# Reading a minibinder interface on a PilZ domain-containing protein

The surface this binder covers is mostly β-strand, with hydrophobic and aromatic side chains bordered by charged loops and a short helical stretch. It belongs to the target, a PilZ domain-containing protein, and the design is an 89-residue minibinder. All structures and binding outcomes here are computed predictions, not laboratory measurements.

Target sequence: MNRLRFLRSPSPAPRPRRFAYPVPWRVDRSAAPHLRLVNDGREPLSGVTVSVAGGSRLRVSGPSSVQPGEAVRASVSGRHPERDTVLVVRWFPPDGREYLWQISL

Starting binder: SAEALLRVLRTNIEVYTLILDGIIDEYKDDPDNLPDDVKEIKKKIEKNKKIVEKIVNSGTTDEDELRKVFDEQKKIIQKDQTAYKLPDQ

Predicted structure:
């Protein structure tokens, strides 16, 4: 998906894709099993929720309106989260559109 | 456990199905411009759905096959740094 777009039509001026844009989240795994989802983008993100699928449990703390540089914390408890667990992040940038992104552990 | 892996794979299928529906809806007025890599994602989702359905319908849990599908999806997720718009409501 991404590599084909760069080959076909490079543009010096950034413009929003019709269905996609670069993920604003940096996943800080340095304090595992505690993750920090840092908004490394330039715009505030609203309605931020994190959910879990698989064999682990999830505890989320932090704001649901995440300014640039702020973080949501996610604590994952399970035997082998890297083997049977994904997180799903949902948010709205200022354009009001809804986005999802999956995080492997 | 195989049950946990099934939950992850079903969630993955649901998330990517929503993403595909959003991409297709975004292009409904000019469907000839739908990116080719969207077709590859659709094929992968259909393959995973068939694997999950086969395992559920067989009445036996093939954890090794579920693990292979999970590991493949994990590599894709780890490399994918693109956020995708969901369908308009």
């Amino acid at each position: 998906m991404n590599r084909l777009r760069f080959l076909r039509s490079p543009s010096p001026a950034p413009r929003p894709r019709r269905f996609a844009y670069p993920v604003p989240w940096r996943v800080d795994r340095s304090a595992a099993p505690h993750l920090r989802l840092v908004n490394d983008g330039r715009e505030p993100l609203s309605g931020v929720t994190v959910s879990v699928a698989g064999g682990s449990r999830l505890r989320v703390s932090g704001p649901s309106s995440v300014q640039p540089g702020e973080a949501v914390r996610a604590s994952v408890s399970g035997r082998h989260p890297e083997r049977d667990t994904v997180l799903v992040v949902r948010w709205f940038p200022p354009d009001g559109r809804e986005y999802l992104w999956q995080i492997s552990l | 456990s195989a049950e946990a892996l099934l939950r992850v794979l079903r969630t993955n299928i649901e998330v990517y199905t929503l993403i595909l529906d959003g991409i297709i809806d975004e292009y409904k007025d000019d469907p000839d411009n739908l990116p080719d890599d969207v077709k590859e994602i659709k094929k992968k989702i259909e393959k995973n759905k068939k694997i999950v359905e086969k395992i559920v319908n067989s009445g036996t849990t093939d954890e090794d096959e579920l693990r292979k599908v999970f590991d493949e999806q994990k590599k894709i997720i780890q490399k994918d740094q693109t956020a995708y718009k969901l369908p308009d409501q």

In the starting model, the binder's first helix lies across the target's Val86, Val88 and Gln102 and reaches Phe19. Its third helix meets the target's Glu82, Arg83 and Ser104. Its tail forms a short strand that pairs with the target's backbone at Phe19 and Tyr21. Each step makes one or two swaps in the running best, and these carry forward only if predicted binding improves.

## Step 1: Leucine in place of Gln78

What does leucine in place of Gln78 do in the third helix? It brings a large predicted loss. Glutamine only grazes the target's Ser104, whereas leucine rests against it, but contacts with the target's Asp84, Arg18 and Phe19 drop away elsewhere. A greasy side chain may be a poor match for this polar edge.

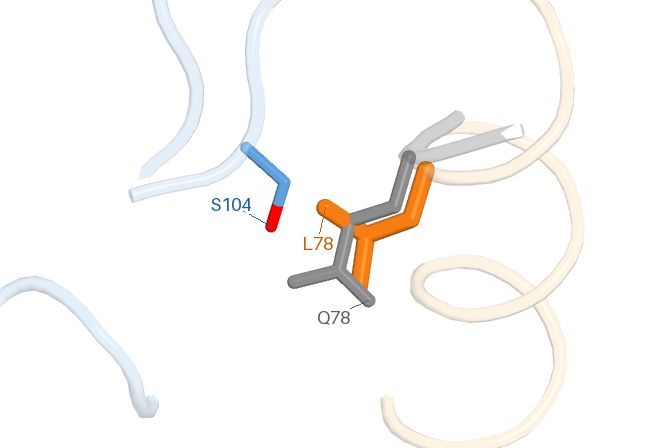
Leucine in place of Gln78 beside the target's Ser104, with the old side chain gray, the new one orange and target residues blue. Here and below, any dashes link polar atoms that lie close in one sampled model; the discussion ignores those that don't recur across predictions.

## Step 2: Tyrosine in place of Asp37, glutamine in place of Ala83

How does the binder fare with tyrosine in place of Asp37, in the second helix, and glutamine in place of Ala83, in the strand? Computed binding goes down sharply. Ala83 pairs with the backbone of the target's Tyr21 and nestles among Tyr21, Val23, Trp91 and Tyr99. Glutamine keeps none of this, and the binder shifts, while the new tyrosine merely brushes the target's Phe19. A polar side chain in a hydrophobic pocket is the likelier cause, though the swaps are not separated.

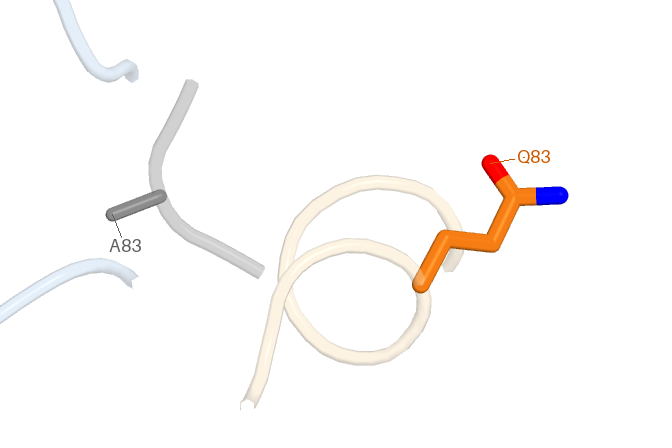
Glutamine in place of Ala83, with the old binder laid onto the new pose.

## Step 3: Glutamine in place of Arg67, alanine in place of Lys79

What follows from glutamine in place of Arg67 and alanine in place of Lys79, both in the third helix? Predicted binding is much stronger, and this becomes the running best. Like arginine, glutamine lies against the target's Arg83 and hydrogen-bonds to its backbone. Position 79 has no lasting contact before or after, while the binder's Tyr16 now meets the target's Gln102. Removing positive charge near Arg83 may ease repulsion, but neither swap can be credited alone.

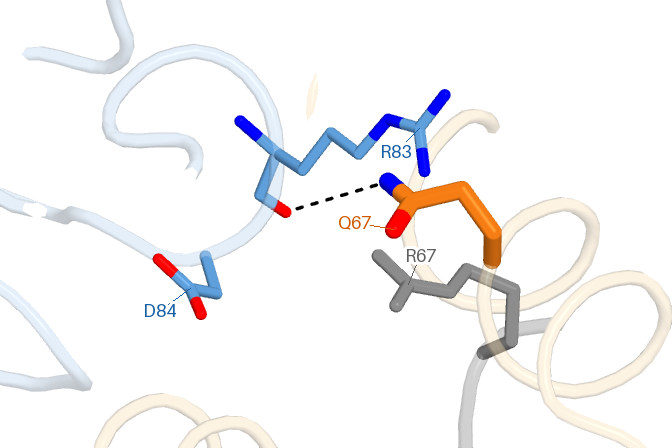
Glutamine in place of Arg67, with the target's Arg83 and Asp84.

## Step 4: Serine in place of Arg7, methionine in place of Gln81

What about serine in place of Arg7, in the first helix, with methionine in place of Gln81, just before the strand? The pair is computed to be highly unfavorable. Arg7 hydrogen-bonds to the backbone of the target's Gly54, which the shorter serine hardly reaches. Gln81 pairs backbone to backbone with the target's Val23, while methionine makes no steady contact. Either lost anchor could matter.

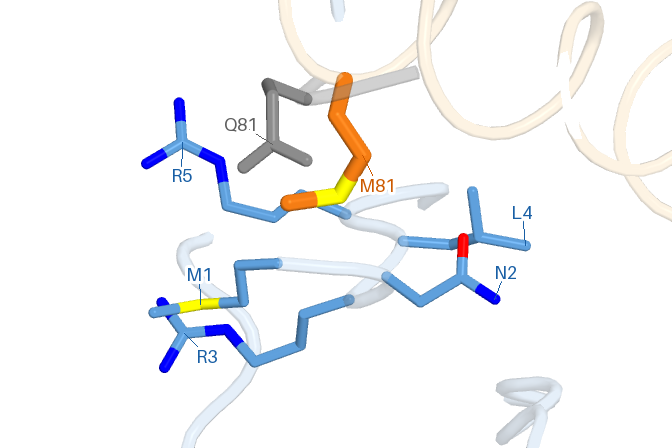
Methionine in place of Gln81 near the target's Met1 through Arg5, with the old binder laid onto the new pose.

## Step 5: Leucine in place of Gln78, lysine in place of Ala83

How does leucine in place of Gln78 combine with lysine in place of Ala83? The result is a large predicted loss. In the running best, Gln78 hydrogen-bonds to the target's Ser104, and Ala83 sits against the target's Tyr21, Val23 and Trp91. The variant cannot be placed reliably, so its contacts are unknown. Burying a charge is plausibly costly, but the leucine is already unfavorable by itself in step 1.

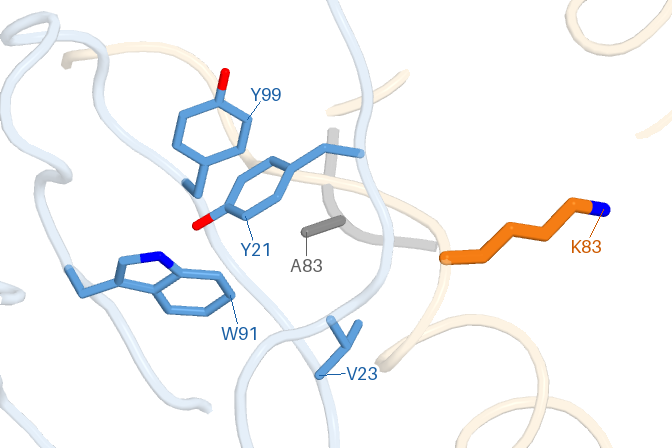
Lysine in place of Ala83, laid onto the earlier pose among the target's Tyr21, Val23, Trp91 and Tyr99.

## Step 6: Glutamate in place of Lys74

What happens when glutamate in place of Lys74 reverses a charge on the third helix? Computed binding drops steeply. Lysine donates hydrogen bonds to the target's backbone at Glu82 and Leu105 and rests on Ser104. With glutamate, no dependable arrangement of the complex emerges. A carboxylate cannot donate those bonds and may be repelled by the backbone oxygens.

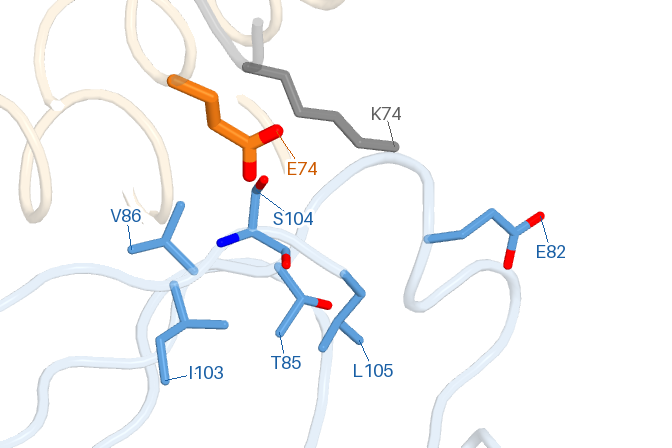
Glutamate in place of Lys74, laid onto the earlier pose near the target's Glu82, Ser104 and Leu105.

## Step 7: Glutamate in place of Lys85

How does the strand respond to glutamate in place of Lys85? Predicted binding is far weaker. Glutamate keeps lysine's contacts with the target's Phe19, Arg97 and Tyr99 and adds salt bridges to Arg17 and Arg97, so local contacts do not explain the result. Elsewhere, the binder's Glu26 loses its own bridge to Arg97, and its Asn12 and Val15 let go of the target's Gln102 and Val88, respectively. The new pairing may come at the first helix's expense.

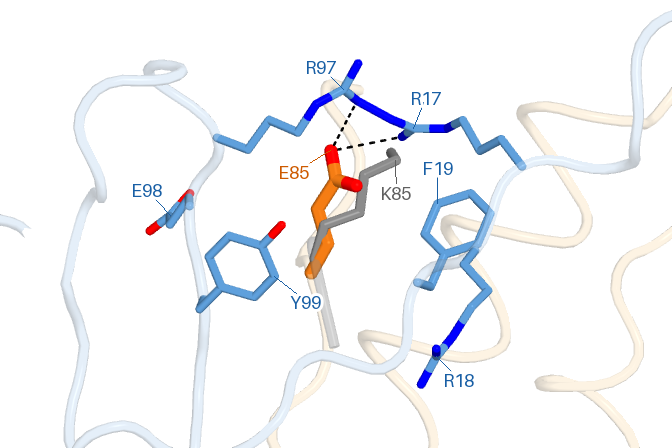
Glutamate in place of Lys85, with the target's Arg17, Phe19, Arg97 and Tyr99.

## Step 8: Glutamate in place of Thr82, tryptophan in place of Tyr84

What comes of glutamate in place of Thr82 and tryptophan in place of Tyr84, both in the strand? Together they give a large predicted loss. Threonine's light contacts vanish, and tryptophan lies on the target's Trp101, whereas tyrosine covers Phe19 and Ala20. The binder shifts, and its Arg7 leaves the target's Gly54. The strand may be unable to seat these larger residues in its original position.

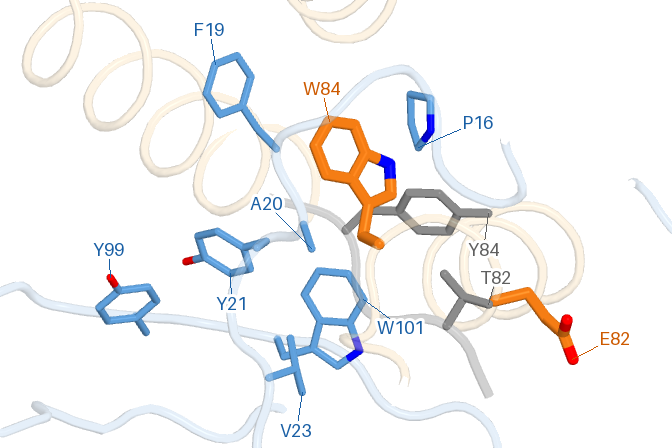
Tryptophan in place of Tyr84 and glutamate in place of Thr82, with the target's Phe19, Ala20, Tyr21 and Trp101.

## Step 9: Tryptophan in place of Lys74

Does tryptophan in place of Lys74 suit the third helix? It is computed to be strongly unfavorable. The ring still touches the target's Ser104, but the hydrogen bonds to Glu82 and Leu105 are gone, and the binder's Ile77 parts from the target's Gln102 and Ile103. Together with step 6, this suggests a site for a slender, positively charged hydrogen-bond donor.

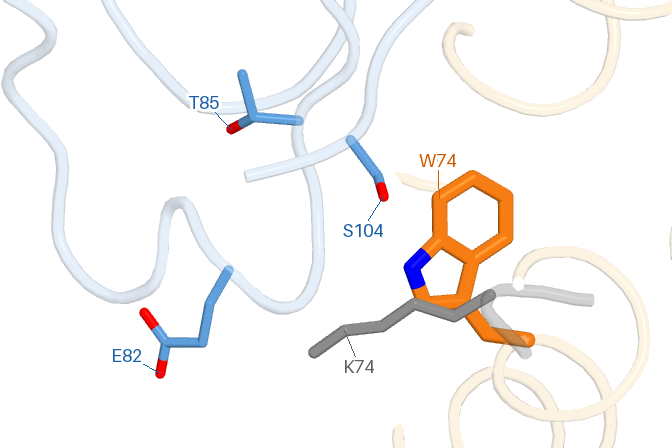
Tryptophan in place of Lys74 near the target's Glu82, Thr85 and Ser104, with the old binder laid onto the new pose.

## Step 10: Leucine in place of Val52, glutamate in place of Gln78

Where do leucine in place of Val52 and glutamate in place of Gln78 lead? Predicted binding is about the same, and neither is kept. Position 52, in the second helix, stays off the interface. Glutamate gives up the hydrogen bond to the target's Ser104, while the binder's Glu63 gains a salt bridge to the target's Arg83. Such changes may offset one another, and position 78 seems to accept a polar replacement more readily than leucine.

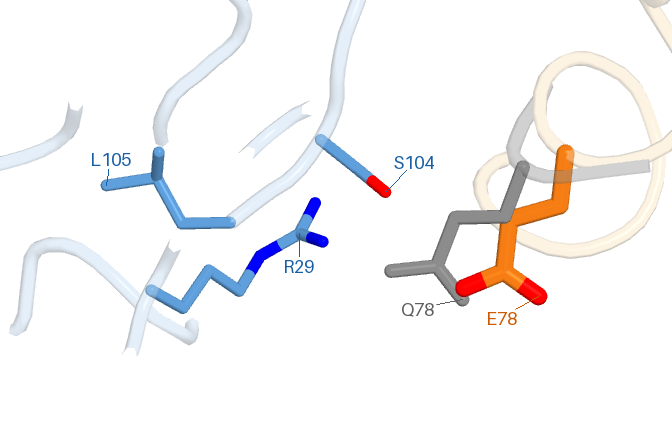
Glutamate in place of Gln78, with the target's Arg29, Ser104 and Leu105.

## Step 11: Glutamine in place of Tyr16, aspartate in place of Gln67

What is the effect of glutamine in place of Tyr16, in the first helix, with aspartate in place of Gln67? Computed binding goes far down. Beforehand, Tyr16 leans on the target's Gln102, and Gln67 bonds to the backbone of the target's Arg83. Afterward, the binder's placement is too uncertain to read. Aspartate may be too short for that bond despite its complementary charge, or the missing ring may be responsible.

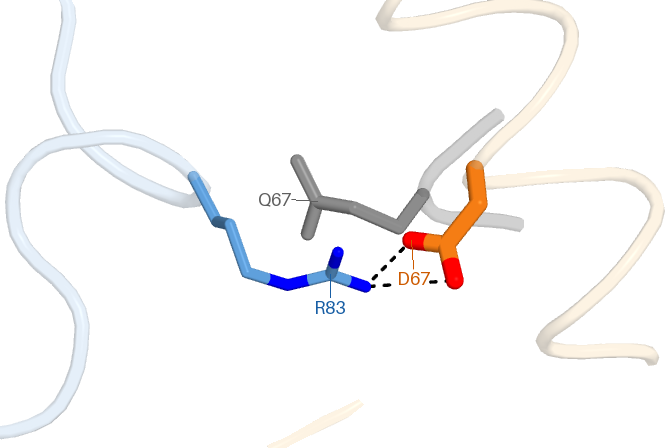
Aspartate in place of Gln67, with the target's Arg83.

## Step 12: Phenylalanine in place of Leu5

How does phenylalanine in place of Leu5 fare early in the first helix? The predicted loss is large. Leucine rests against the target's Asp84, but phenylalanine finds no steady partner, and the binder's Glu26 slips off the target's Phe19. The rigid ring probably fits this corner less well than a branched chain.

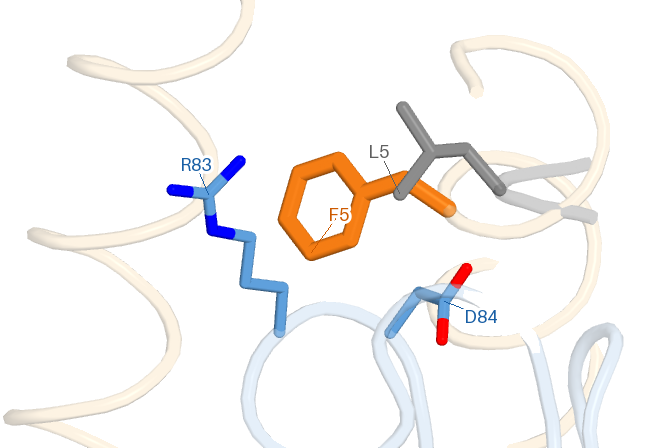
Phenylalanine in place of Leu5, with the target's Arg83 and Asp84.

## Step 13: Tyrosine in place of Phe70, arginine in place of Leu86

What do tyrosine in place of Phe70, in the third helix, and arginine in place of Leu86, past the strand, do together? They make predicted binding much weaker. Both keep their old partners, with tyrosine adding a hydrogen bond to the target's Thr85 backbone and arginine a salt bridge to its Glu98. However, the binder's Glu26, Lys74 and Ala83 lose links to the target's Arg97, Glu82 and Val23, respectively. The new polar contacts may not repay what they displace.

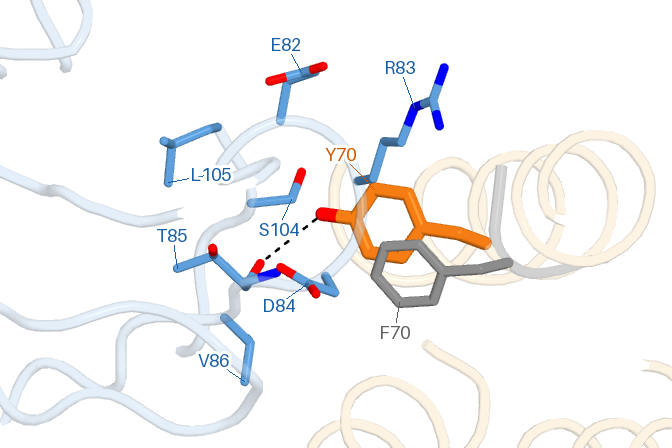
Tyrosine in place of Phe70, with the target's Glu82, Arg83, Asp84 and Thr85.

## Step 14: Lysine in place of Glu26, isoleucine in place of Ala83

What if the binder carries lysine in place of Glu26 and isoleucine in place of Ala83? Computed binding falls a long way. Glu26, on the first helix, touches the target's Phe19 and forms a salt bridge with Arg97, while Ala83 occupies the hydrophobic pocket. The variant has no trustworthy bound position. Lysine could repel Arg97, isoleucine could crowd the pocket, or both.

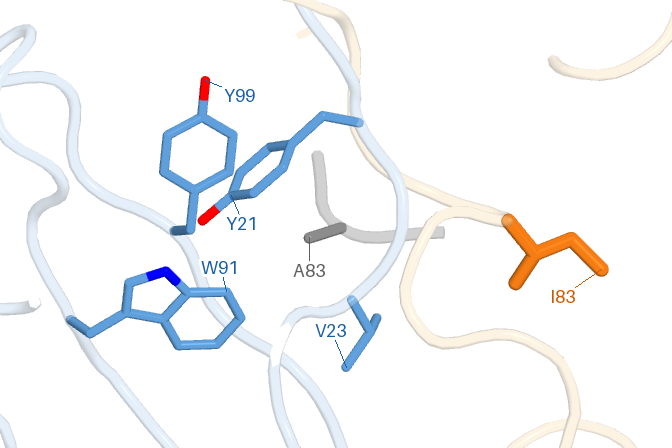
Isoleucine in place of Ala83, laid onto the earlier pose among the target's Tyr21, Val23, Trp91 and Tyr99.

## Step 15: Tryptophan in place of Tyr16

What does a larger ring, tryptophan in place of Tyr16, bring? Predicted binding is weaker. Tryptophan keeps tyrosine's contact with the target's Gln102 and adds a hydrogen bond to it. The cost may lie elsewhere along the helix, where the binder's Arg7 no longer lies against the target's Gly54 and its Glu26 loses the bridge to the target's Arg97.

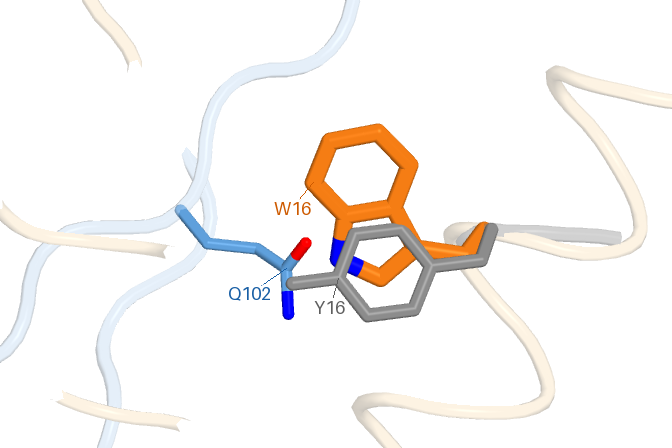
Tryptophan in place of Tyr16, with the target's Gln102.

## Step 16: Proline in place of Val15, glutamine in place of Tyr84

How do proline in place of Val15, midway along the first helix, and glutamine in place of Tyr84 turn out? They are computed to be very unfavorable. Valine spans the target's Val88, Leu100 and Gln102, but proline reaches only Gln102. Glutamine abandons the target's Phe19 and just skims Ala20 and Trp101. Both swaps thin the hydrophobic packing, and proline may also bend the helix.

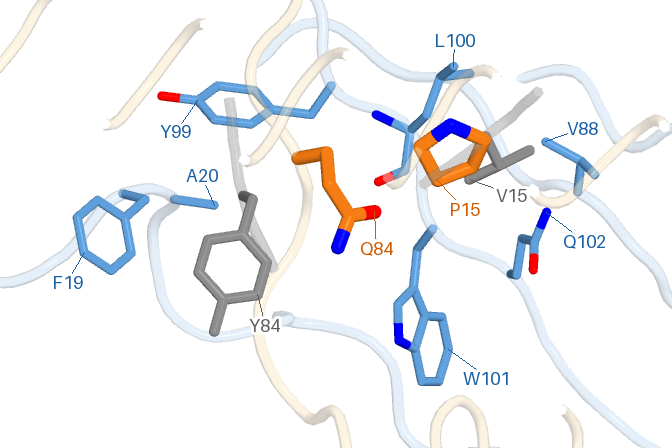
Glutamine in place of Tyr84 and proline in place of Val15, with the target's Phe19, Ala20, Val88, Leu100 and Gln102.

## Step 17: Proline in place of Glu3

What does proline in place of Glu3 do at the start of the first helix? Computed binding goes up, and the swap joins the running best. Neither residue holds a target contact, so the effect appears indirect. The binder's Val8 gains the target's Asp84 and Thr85, and its Ile19 gains the target's Phe19, although other contacts fade. Proline often suits a helix's first turn, where no backbone NH is needed, and may steady this one.

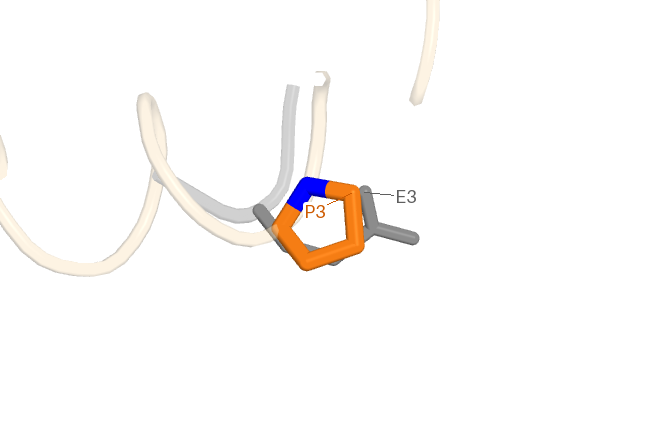
Proline in place of Glu3, with no target residue near enough to draw.

## Step 18: Valine in place of Ala83

How does the pocket respond to valine in place of Ala83? Predicted binding is essentially unchanged, so alanine stays. Valine preserves the backbone pairing and the contacts with the target's Tyr21, Val23, Trp91 and Tyr99, and it also reaches Trp101. The pocket apparently has room for a slightly larger nonpolar group without rewarding it.

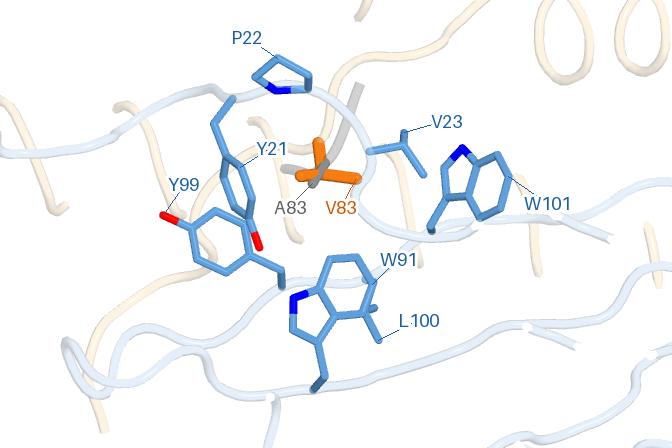
Valine in place of Ala83, with the target's Tyr21, Val23, Trp91, Tyr99 and Trp101.

## The resulting design

The overall best carries proline in place of Glu3, glutamine in place of Arg67 and alanine in place of Lys79. Its predicted binding is much stronger than that of the starting binder, and its interface is modelled with confidence.

Final binder: SAPALLRVLRTNIEVYTLILDGIIDEYKDDPDNLPDDVKEIKKKIEKNKKIVEKIVNSGTTDEDELQKVFDEQKKIIQADQTAYKLPDQ

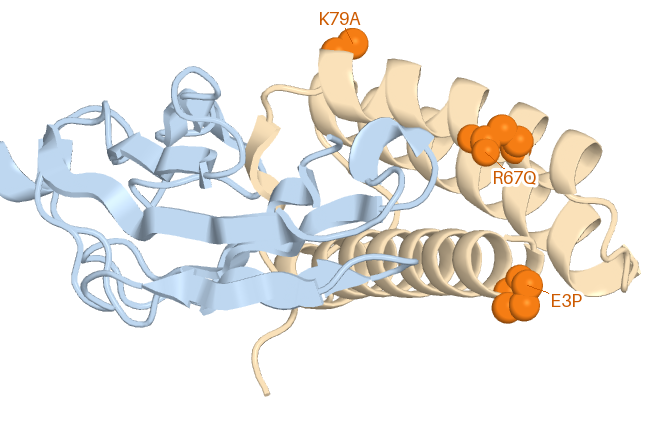
The whole final complex, with the target pale blue, the binder pale orange and the side chains that differ from the start as orange spheres.

## What this target wants from a binder

The predictions favor a binder strand that pairs with the target's backbone at Phe19 and Tyr21 on one side and Glu98 and Leu100 on the other. Binder position 83 suits a small nonpolar residue, alanine or valine. Nearby, lysine is favored over glutamate at 85, and Tyr84 and Leu86 look worth keeping, although they change only in paired swaps.

On the binder's first helix, the favored pattern is leucine at 5, valines at 8 and 15 against the target's sheet, tyrosine at 16, arginine at 7 for the target's Gly54 backbone, and glutamate at 26 for its Arg97. Proline at 3 gives a predicted gain from outside the interface. On the third helix, the predictions favor lysine at 74, a polar residue at 78, and Gln67 together with Ala79.

They argue against bulkier rings at binder positions 5, 16 and 74, against negative charge at 74 and 85, and, less certainly, against long or polar side chains at 83 and proline in mid-helix. An added hydrogen bond or salt bridge repeatedly accompanies weaker predicted binding when established contacts slip, so the predictions favor swaps that leave the strand and both contacting helices seated.